Side-chain swaps in a minibinder against ribosomal protein bS6

The target was bS6, a protein of the small ribosomal subunit. Its binding site lay across a set of beta strands and the neighbouring loops and helices, a surface mixing aromatic and aliphatic side chains with several arginines.

Target sequence: MFDDIPCAIIPESFKSTIVFREDTSIAVKEKQTKAVTELLASRVEPVRNYELVIIFRPELTKEKVDAGVEHVTKTVKERGGNITSVEPWGKRKLAYPIKHQAEGIYNLIKFTAGSQVTKKLNADLRISEDVLRHLIVKIED

Starting sequence of the 92-residue binder: QDEYKYRIYSNAFYAADMGVKEVLGDEPVDEDELQEFRQIAFRLAMAMKKAAMKAKGVKDPAEILALMRELEEKIMEAVKERIKEEIRRRRQ

Predicted structure:
Amino acid sequence: MFDDIPCAIIPESFKSTIVFREDTSIAVKEKQTKAVTELLASRVEPVRNYELVIIFRPELTKEKVDAGVEHVTKTVKERGGNITSVEPWGKRKLAYPIKHQAEGIYNLIKFTAGSQVTKKLNADLRISEDVLRHLIVKIED
Amino acid sequence: QDEYKYRIYSNAFYAADMGVKEVLGDEPVDEDELQEFRQIAFRLAMAMKKAAMKAKGVKDPAEILALMRELEEKIMEAVKERIKEEIRRRRQ
Repeated sequence: MFDDIPCAIIPESFKSTIVFREDTSIAVKEKQTKAVTELLASRVEPVRNYELVIIFRPELTKEKVDAGVEHVTKTVKERGGNITSVEPWGKRKLAYPIKHQAEGIYNLIKFTAGSQVTKKLNADLRISEDVLRHLIVKIED
Repeated sequence: QDEYKYRIYSNAFYAADMGVKEVLGDEPVDEDELQEFRQIAFRLAMAMKKAAMKAKGVKDPAEILALMRELEEKIMEAVKERIKEEIRRRRQ
């Protein structure tokens, strides 16, 4: 089957699409093959590129905005992800009012992580009173 | 400095929020499903904007913003159609 893997259960759709499908993992060698086999039998969360746009309330202090951004970056790093960039865009006019605000403080955070991280971030940011809006978008290669 | 960049993202948020709202109307949808629709809509809007900028080769901020205005209706219609299709797929 594969040079390094007895995990022959990888379907023929294994090629490029298997690398990107959560329900079919790539088989690897020996002991790691057994671990990959168990991943095939369980939920597999591949690491993906994400962009997170956060719009904070315009009246927040720099310290509160920085704390909000730090919460995100810490959550990503603690859960095995990596921060690619943090791009503060400053206070900007909104295309339409959000929660009666005409402005917001924009931050773009690019990172790599598994979907469990994005689920945690969505939950945290949804309940934050400091955040007018956020959205996490998976970036396809 | 990045005036056009935030406008692109802000407009994509508008397309996502308003497009999904227009398709759903008063239909009850749980919060998780609503957020999934909004994410789908935002992703499509951003993808269409990025593809258009690449196809036109525009790099000048003024030209980029003009292109975004030109595409606004087409993007909104595409978002609405995509969400209608998604709803049909889930509720068949």

Every structure here was predicted, and every outcome was computed from those structures rather than measured. At the start, the binder's first helix lay against the target's Trp89, Tyr96 and Tyr106, while its second reached Arg126, Leu135 and Val137. Each round altered the running best, and its swaps were carried forward only if predicted binding improved.

Round 1. The swap was Ile8 to Val, in the binder's first helix, where isoleucine had no lasting contact with the target. The variant's predicted binding paralleled that of the running best. Valine made no lasting contact either, which probably explains why losing a carbon mattered so little.

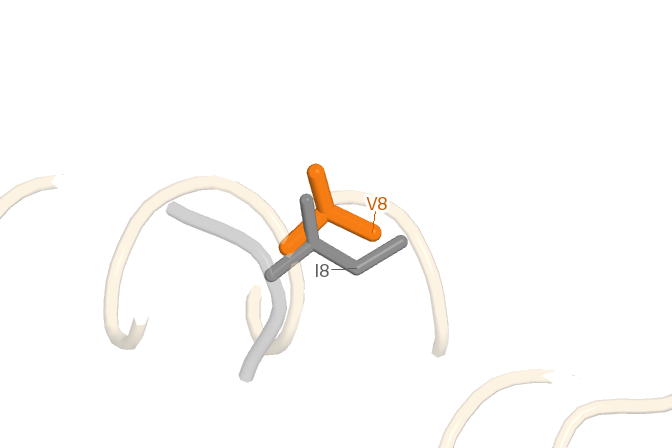
Ile8 to Val, with the old side chain gray and the new one orange; target residues, blue in close-ups, are too distant to appear here. Each close-up shows one of several predicted models, with close polar atoms joined by dashes; a bond that most other predictions lack is treated as absent in the text.

Round 2. Tyr14 to Phe removed a hydroxyl from a first-helix ring that rested against the target's Tyr96. Modelled in the complex, the variant seemed no different as a binder. Phenylalanine still met Tyr96 and also touched the target's Ala95, suggesting that the hydroxyl was dispensable.

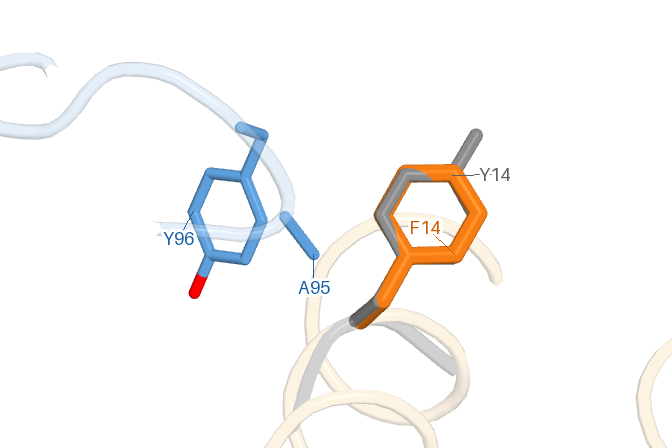
Tyr14 to Phe, beside the target's Ala95 and Tyr96.

Round 3. Gln39 to Ile and Lys50 to Ala came together in the second helix. Gln39 had only grazed the target's strand from Leu135 to Lys138, and Lys50 had no regular partner. The variant was predicted to bind about as well. The binder shifted, setting Ile39 against the target's Leu135 and leaving Ala50 free, but the hydrophobic contact brought the pair no evident gain.

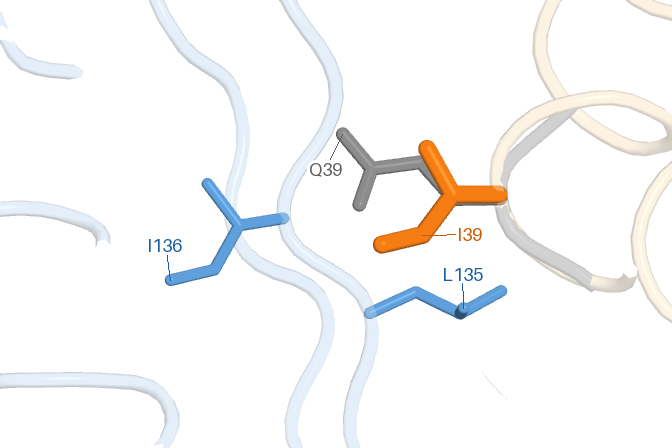
Gln39 to Ile, with the target's Leu135 and Ile136.

Round 4. Glu31 to Asp shortened a second-helix acid that leaned on the target's Arg126. In the computed complex, this was an affinity-neutral change. Aspartate lost that contact, while the binder moved and its Gln39 met the target's Leu135. Either the lost contact was worth little or the new one offset it.

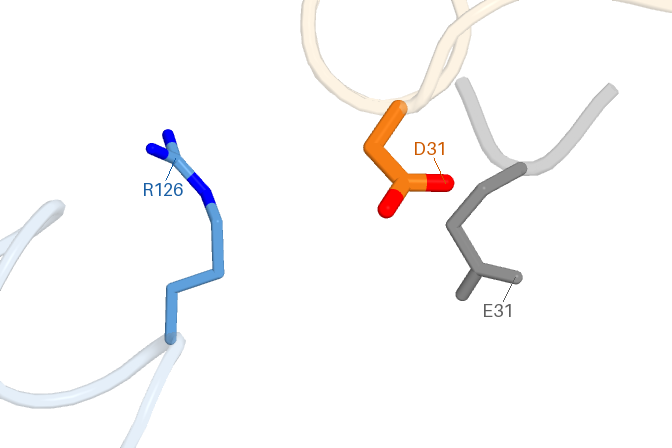
Glu31 to Asp, near the target's Arg126.

Round 5. Asp2 to Glu accompanied Ser10 to Asp in the first helix. Asp2 had brushed the target's Arg92, and Ser10 had hydrogen-bonded to its Tyr106. So edited, the binder was expected to bind about as strongly. Glu2 found no steady partner, while Asp10 kept the bond to Tyr106, apparently doing serine's job and little more.

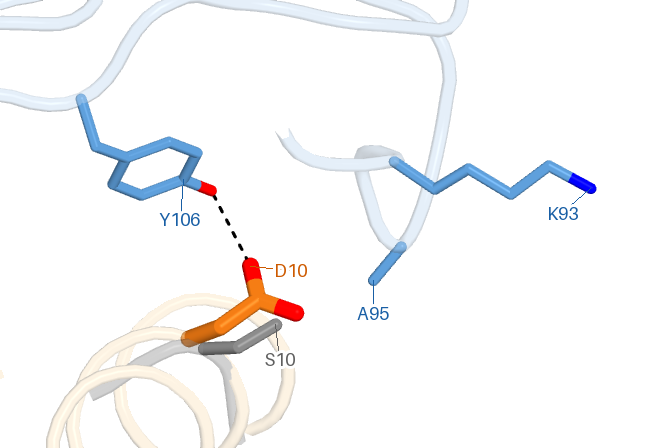
Ser10 to Asp, with the target's Lys93, Ala95 and Tyr106.

Round 6. Phe13 to Tyr added a hydroxyl to a first-helix ring lying against the target's Val53, Ile55, Arg133, His134 and Leu135. Predicted binding was on a par with the running best. Tyrosine kept these neighbours except His134 and formed no hydrogen bond, so its hydroxyl seemed tolerated but unused.

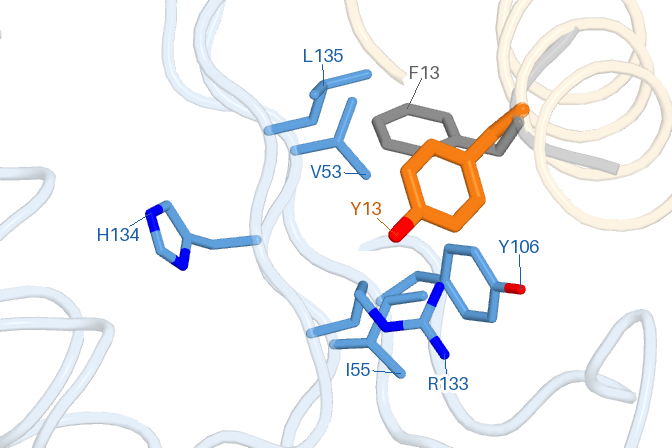
Phe13 to Tyr, among the target's Val53, Ile55, Arg133, His134 and Leu135.

Round 7. Ser10 to Asn put an amide in place of the hydroxyl that bonded to the target's Tyr106. In the model, the variant appeared a far stronger binder, and it became the running best. Asparagine kept that bond, added one to the backbone of the target's Lys93 and touched its Ala95. The binder's Phe13 also gained contact with the target's Ala95 and Tyr96. An amide reaches farther than serine and, unlike charged aspartate, can donate hydrogen bonds, which plausibly let it bridge the backbone and Tyr106.

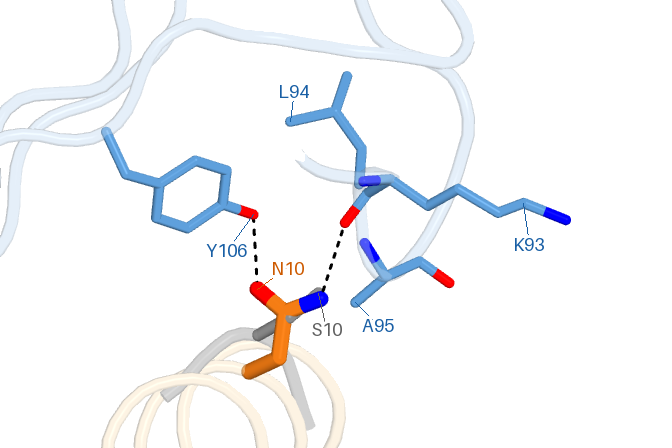
Ser10 to Asn, with the target's Lys93, Leu94, Ala95 and Tyr106.

Round 8. Tyr6 to Arg replaced a first-helix residue that nestled against the target's Trp89, Arg92 and Tyr106 and hydrogen-bonded to its Lys93 backbone. The variant was predicted to bind about equally well. Arginine held on to Trp89 but lost the backbone bond and sat near the like-charged Arg92. New contacts in the shifted complex, including the binder's Lys21 against the target's Tyr96, may have compensated.

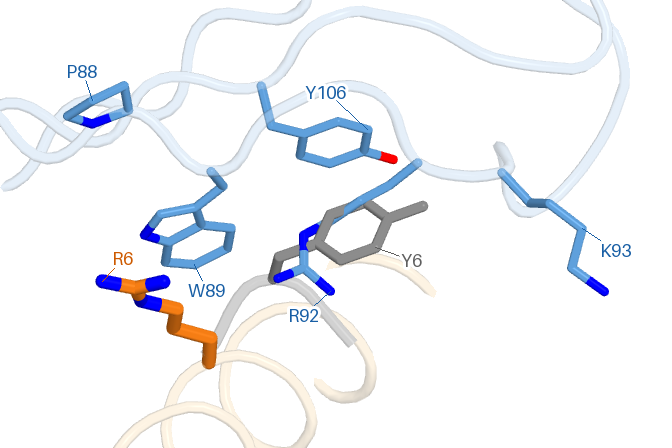
Tyr6 to Arg, with the target's Trp89, Arg92, Lys93 and Tyr106.

Round 9. Tyr6 to Glu put an acid where the same ring had lain beside the target's Trp89 and Arg92. The change was computed to reduce affinity. Glutamate touched Trp89 and formed a salt bridge with Arg92, but gave up the target's Tyr106 and Lys93. The binder shifted, breaking the salt bridges from its Glu3 and Lys5 to the target's Arg92 and Glu87, respectively. The new charge pair thus seemed merely to displace an existing one.

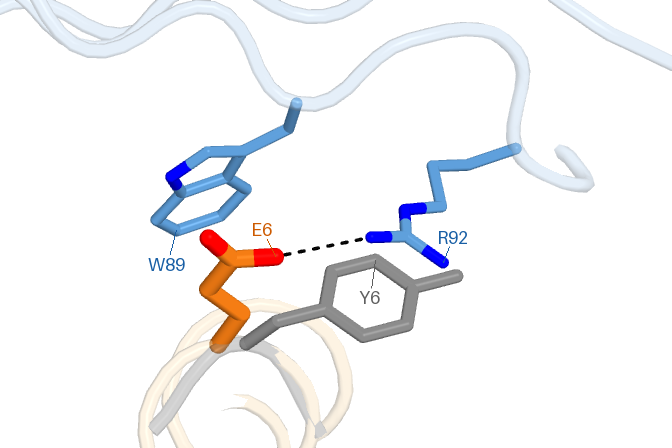
Tyr6 to Glu, beside the target's Trp89 and Arg92.

Round 10. Glu31 to Asp was paired with Gln35 to Tyr in the second helix. Glu31 had rested on the target's Arg126, and Gln35 had skimmed its Arg126 and Arg133. With these swaps, the binder was expected to hold about as strongly. Asp31 made a backbone hydrogen bond with Arg126, and Tyr35 lay against that arginine while bonding to the target's Asn122 and His134. The binder's Gln39, however, lost its bond to the target's Ile136 backbone, perhaps cancelling the gains.

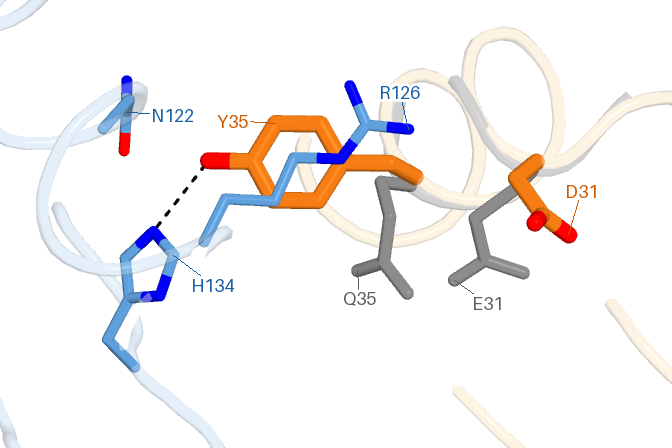
Gln35 to Tyr and Glu31 to Asp, with the target's Asn122, Arg126 and His134.

Round 11. Gln1 to Glu, at the binder's free tip, came with Asn10 to His, where asparagine linked the target's Lys93 backbone and Tyr106. In prediction, the variant greatly underperformed the running best. Histidine touched the target's Leu94 and bonded to its Ala95 backbone, but asparagine's bonds were gone, and the binder's Phe13 lost the target's Ala95, Tyr96 and Ile98. Glu1 remained unengaged, so the bulkier histidine was the likelier cause, though it was not tested alone.

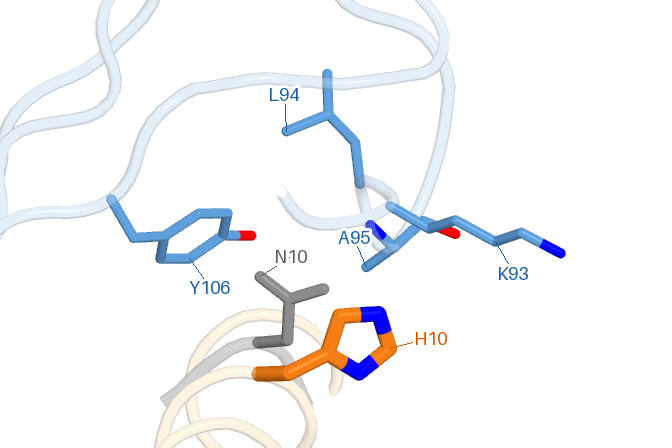
Asn10 to His, with the target's Lys93, Leu94, Ala95 and Tyr106.

Round 12. Gln39 to Tyr placed a ring where glutamine hydrogen-bonded to the target's Ile136 backbone. Modelled with the target, the variant looked a far weaker binder. Tyrosine lay along the target's Ile136 and Val137 and bonded to its Lys138 backbone, yet first-helix contacts with the target's Trp89 and Ala95 thinned. Accommodating the ring may have strained the fit elsewhere.

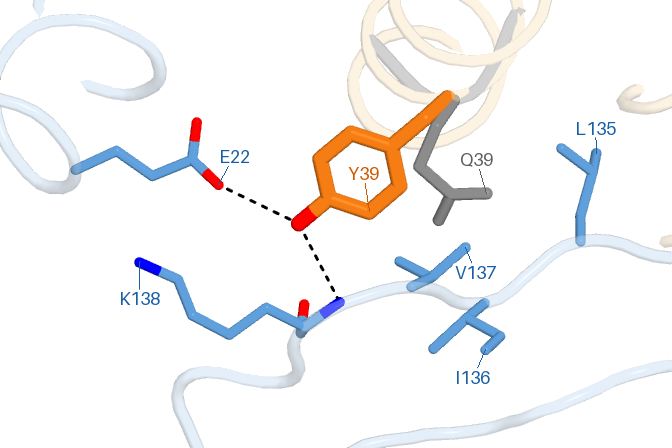
Gln39 to Tyr, with the target's Glu22 and Leu135 through Lys138.

Round 13. Gln39 to Trp exchanged the same glutamine, bonded to the target's Ile136, for an indole. The variant was predicted to bind far worse. Its placement on the target was too uncertain for contacts to be read. Since isoleucine had been tolerated in an earlier paired swap and tyrosine had fared badly, excess bulk was a reasonable suspect.

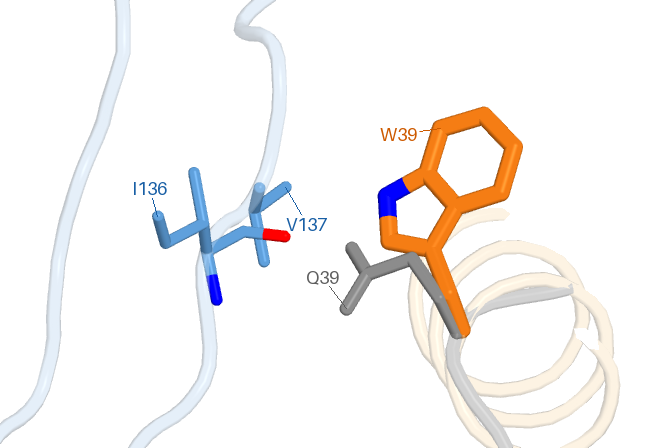
Gln39 to Trp, overlaid on the earlier design's pose beside the target's Ile136 and Val137.

Round 14. Phe13 to Ile replaced a ring that by now touched the target's Ile55, Ala95, Tyr96, Ile98, Arg133 and Leu135. In the computed complex, this was an affinity-enhancing change, and it was carried forward. Isoleucine retained only Ala95 and Arg133. The binder resettled, its Asp2 bonding to the target's Trp89, its Tyr9 meeting Leu135 and its Lys5 trading Glu87 for Glu51. A smaller side chain may have let the helix seat better, but the contacts alone did not explain the gain.

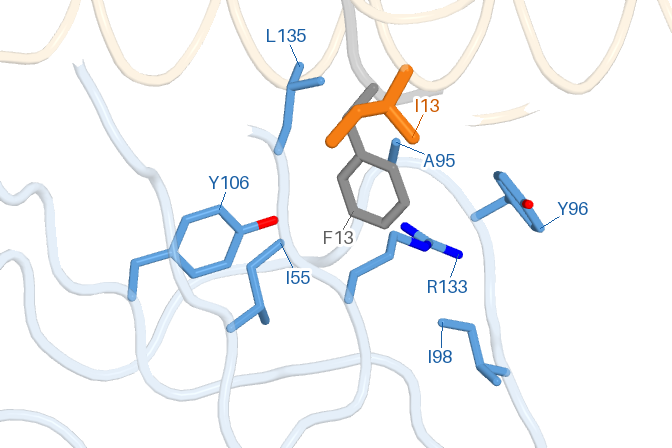
Phe13 to Ile, among the target's Ile55, Ala95, Tyr96, Ile98, Arg133 and Leu135.

Round 15. Ile13 to Gln was combined with Glu73 to Asp. Ile13 had touched the target's Ala95 and Arg133, while Glu73, in the third helix, had no steady partner there. So edited, the binder was expected to bind more strongly, and both swaps were kept. Gln13 lay against the target's Tyr96 and Arg133, and another shift brought the binder's Lys5 and Ile8 onto the target's Met1. A flexible polar side chain may suit those partly polar neighbours. Asp73 stayed out of contact, although neither swap was tested separately.

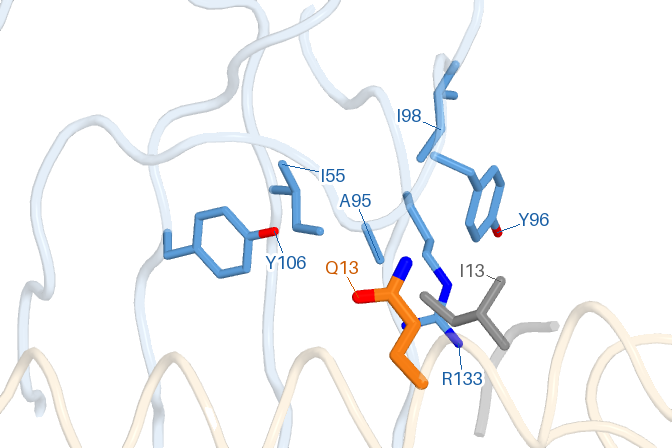
Ile13 to Gln, with the target's Ala95, Tyr96, Tyr106 and Arg133.

Round 16. Tyr6 to Val put a short, branched residue where tyrosine contacted the target's Trp89, Arg92, Lys93 and Tyr106. Predicted binding fell far short of the running best, and no reliable arrangement of the complex emerged. Alongside the arginine and glutamate results, this suggested that the position needed a large side chain with long reach. Valine is also a relatively poor helix former.

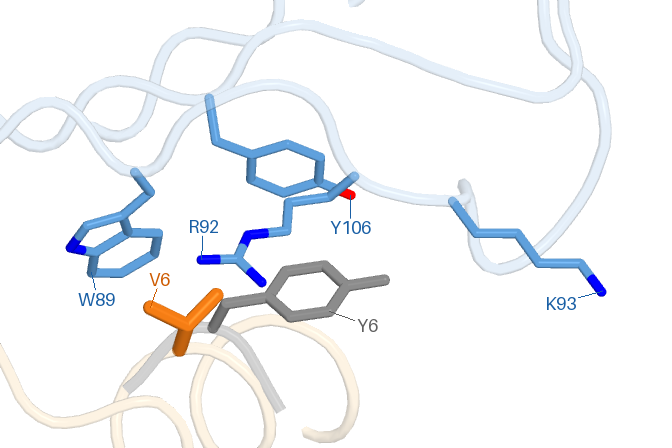
Tyr6 to Val, with the target's Trp89, Arg92, Lys93 and Tyr106.

Round 17. Glu3 to Lys reversed the charge of a first-helix residue that formed a salt bridge with the target's Arg92. As modelled, the variant seemed a much weaker binder. Lysine found no partner, and the binder moved, its first helix losing contacts with the target's Met1 and Phe2. The salt bridge had probably helped hold this end of the helix in place.

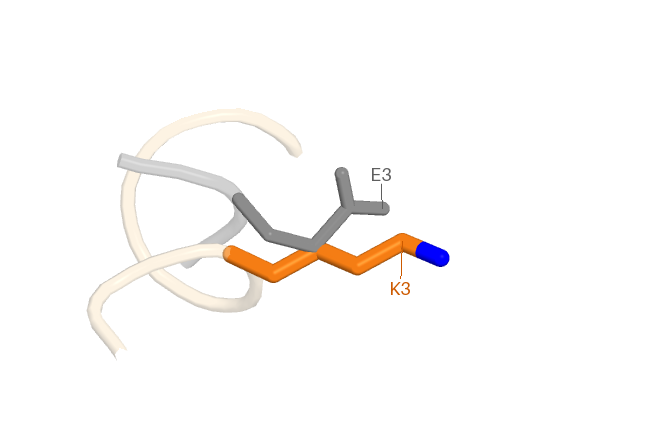
Glu3 to Lys, with no target residue near enough to be drawn.

The best design overall came from round 15 and was predicted to bind far better than the start. It carried Ser10 to Asn, Phe13 to Gln (by way of isoleucine) and Glu73 to Asp.

Final sequence: QDEYKYRIYNNAQYAADMGVKEVLGDEPVDEDELQEFRQIAFRLAMAMKKAAMKAKGVKDPAEILALMRELEDKIMEAVKERIKEEIRRRRQ

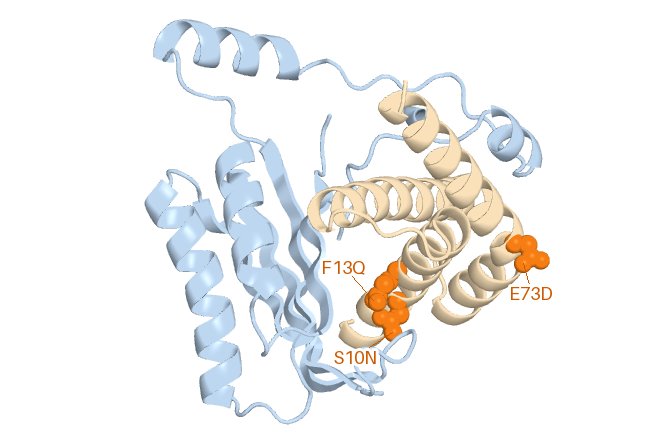
The final complex, with the target pale blue, the binder pale orange and the side chains that differ from the start as orange spheres.

The predictions favored a first helix with an acid at position 3 facing the target's Arg92, a large side chain such as tyrosine at 6 against its Trp89, and asparagine at 10 joining its Lys93 backbone to Tyr106. At binder position 13, isoleucine did better than phenylalanine, and glutamine, accompanied by Asp73, did better still. In the final model, the binder's Asp17 and Asp32 also paired with the target's Arg133 and Arg126, and hydrophobic second-helix residues covered the target's N-terminal region, Leu135 and Val137, though no swap tested them.

The models disfavored lysine at binder position 3, valine or glutamate at 6, probably histidine at 10, and large aromatics at 39, where a slender glutamine reached the target's backbone. They favored preserving the first helix's fit, since new contacts at one position often brought no predicted benefit when others were lost.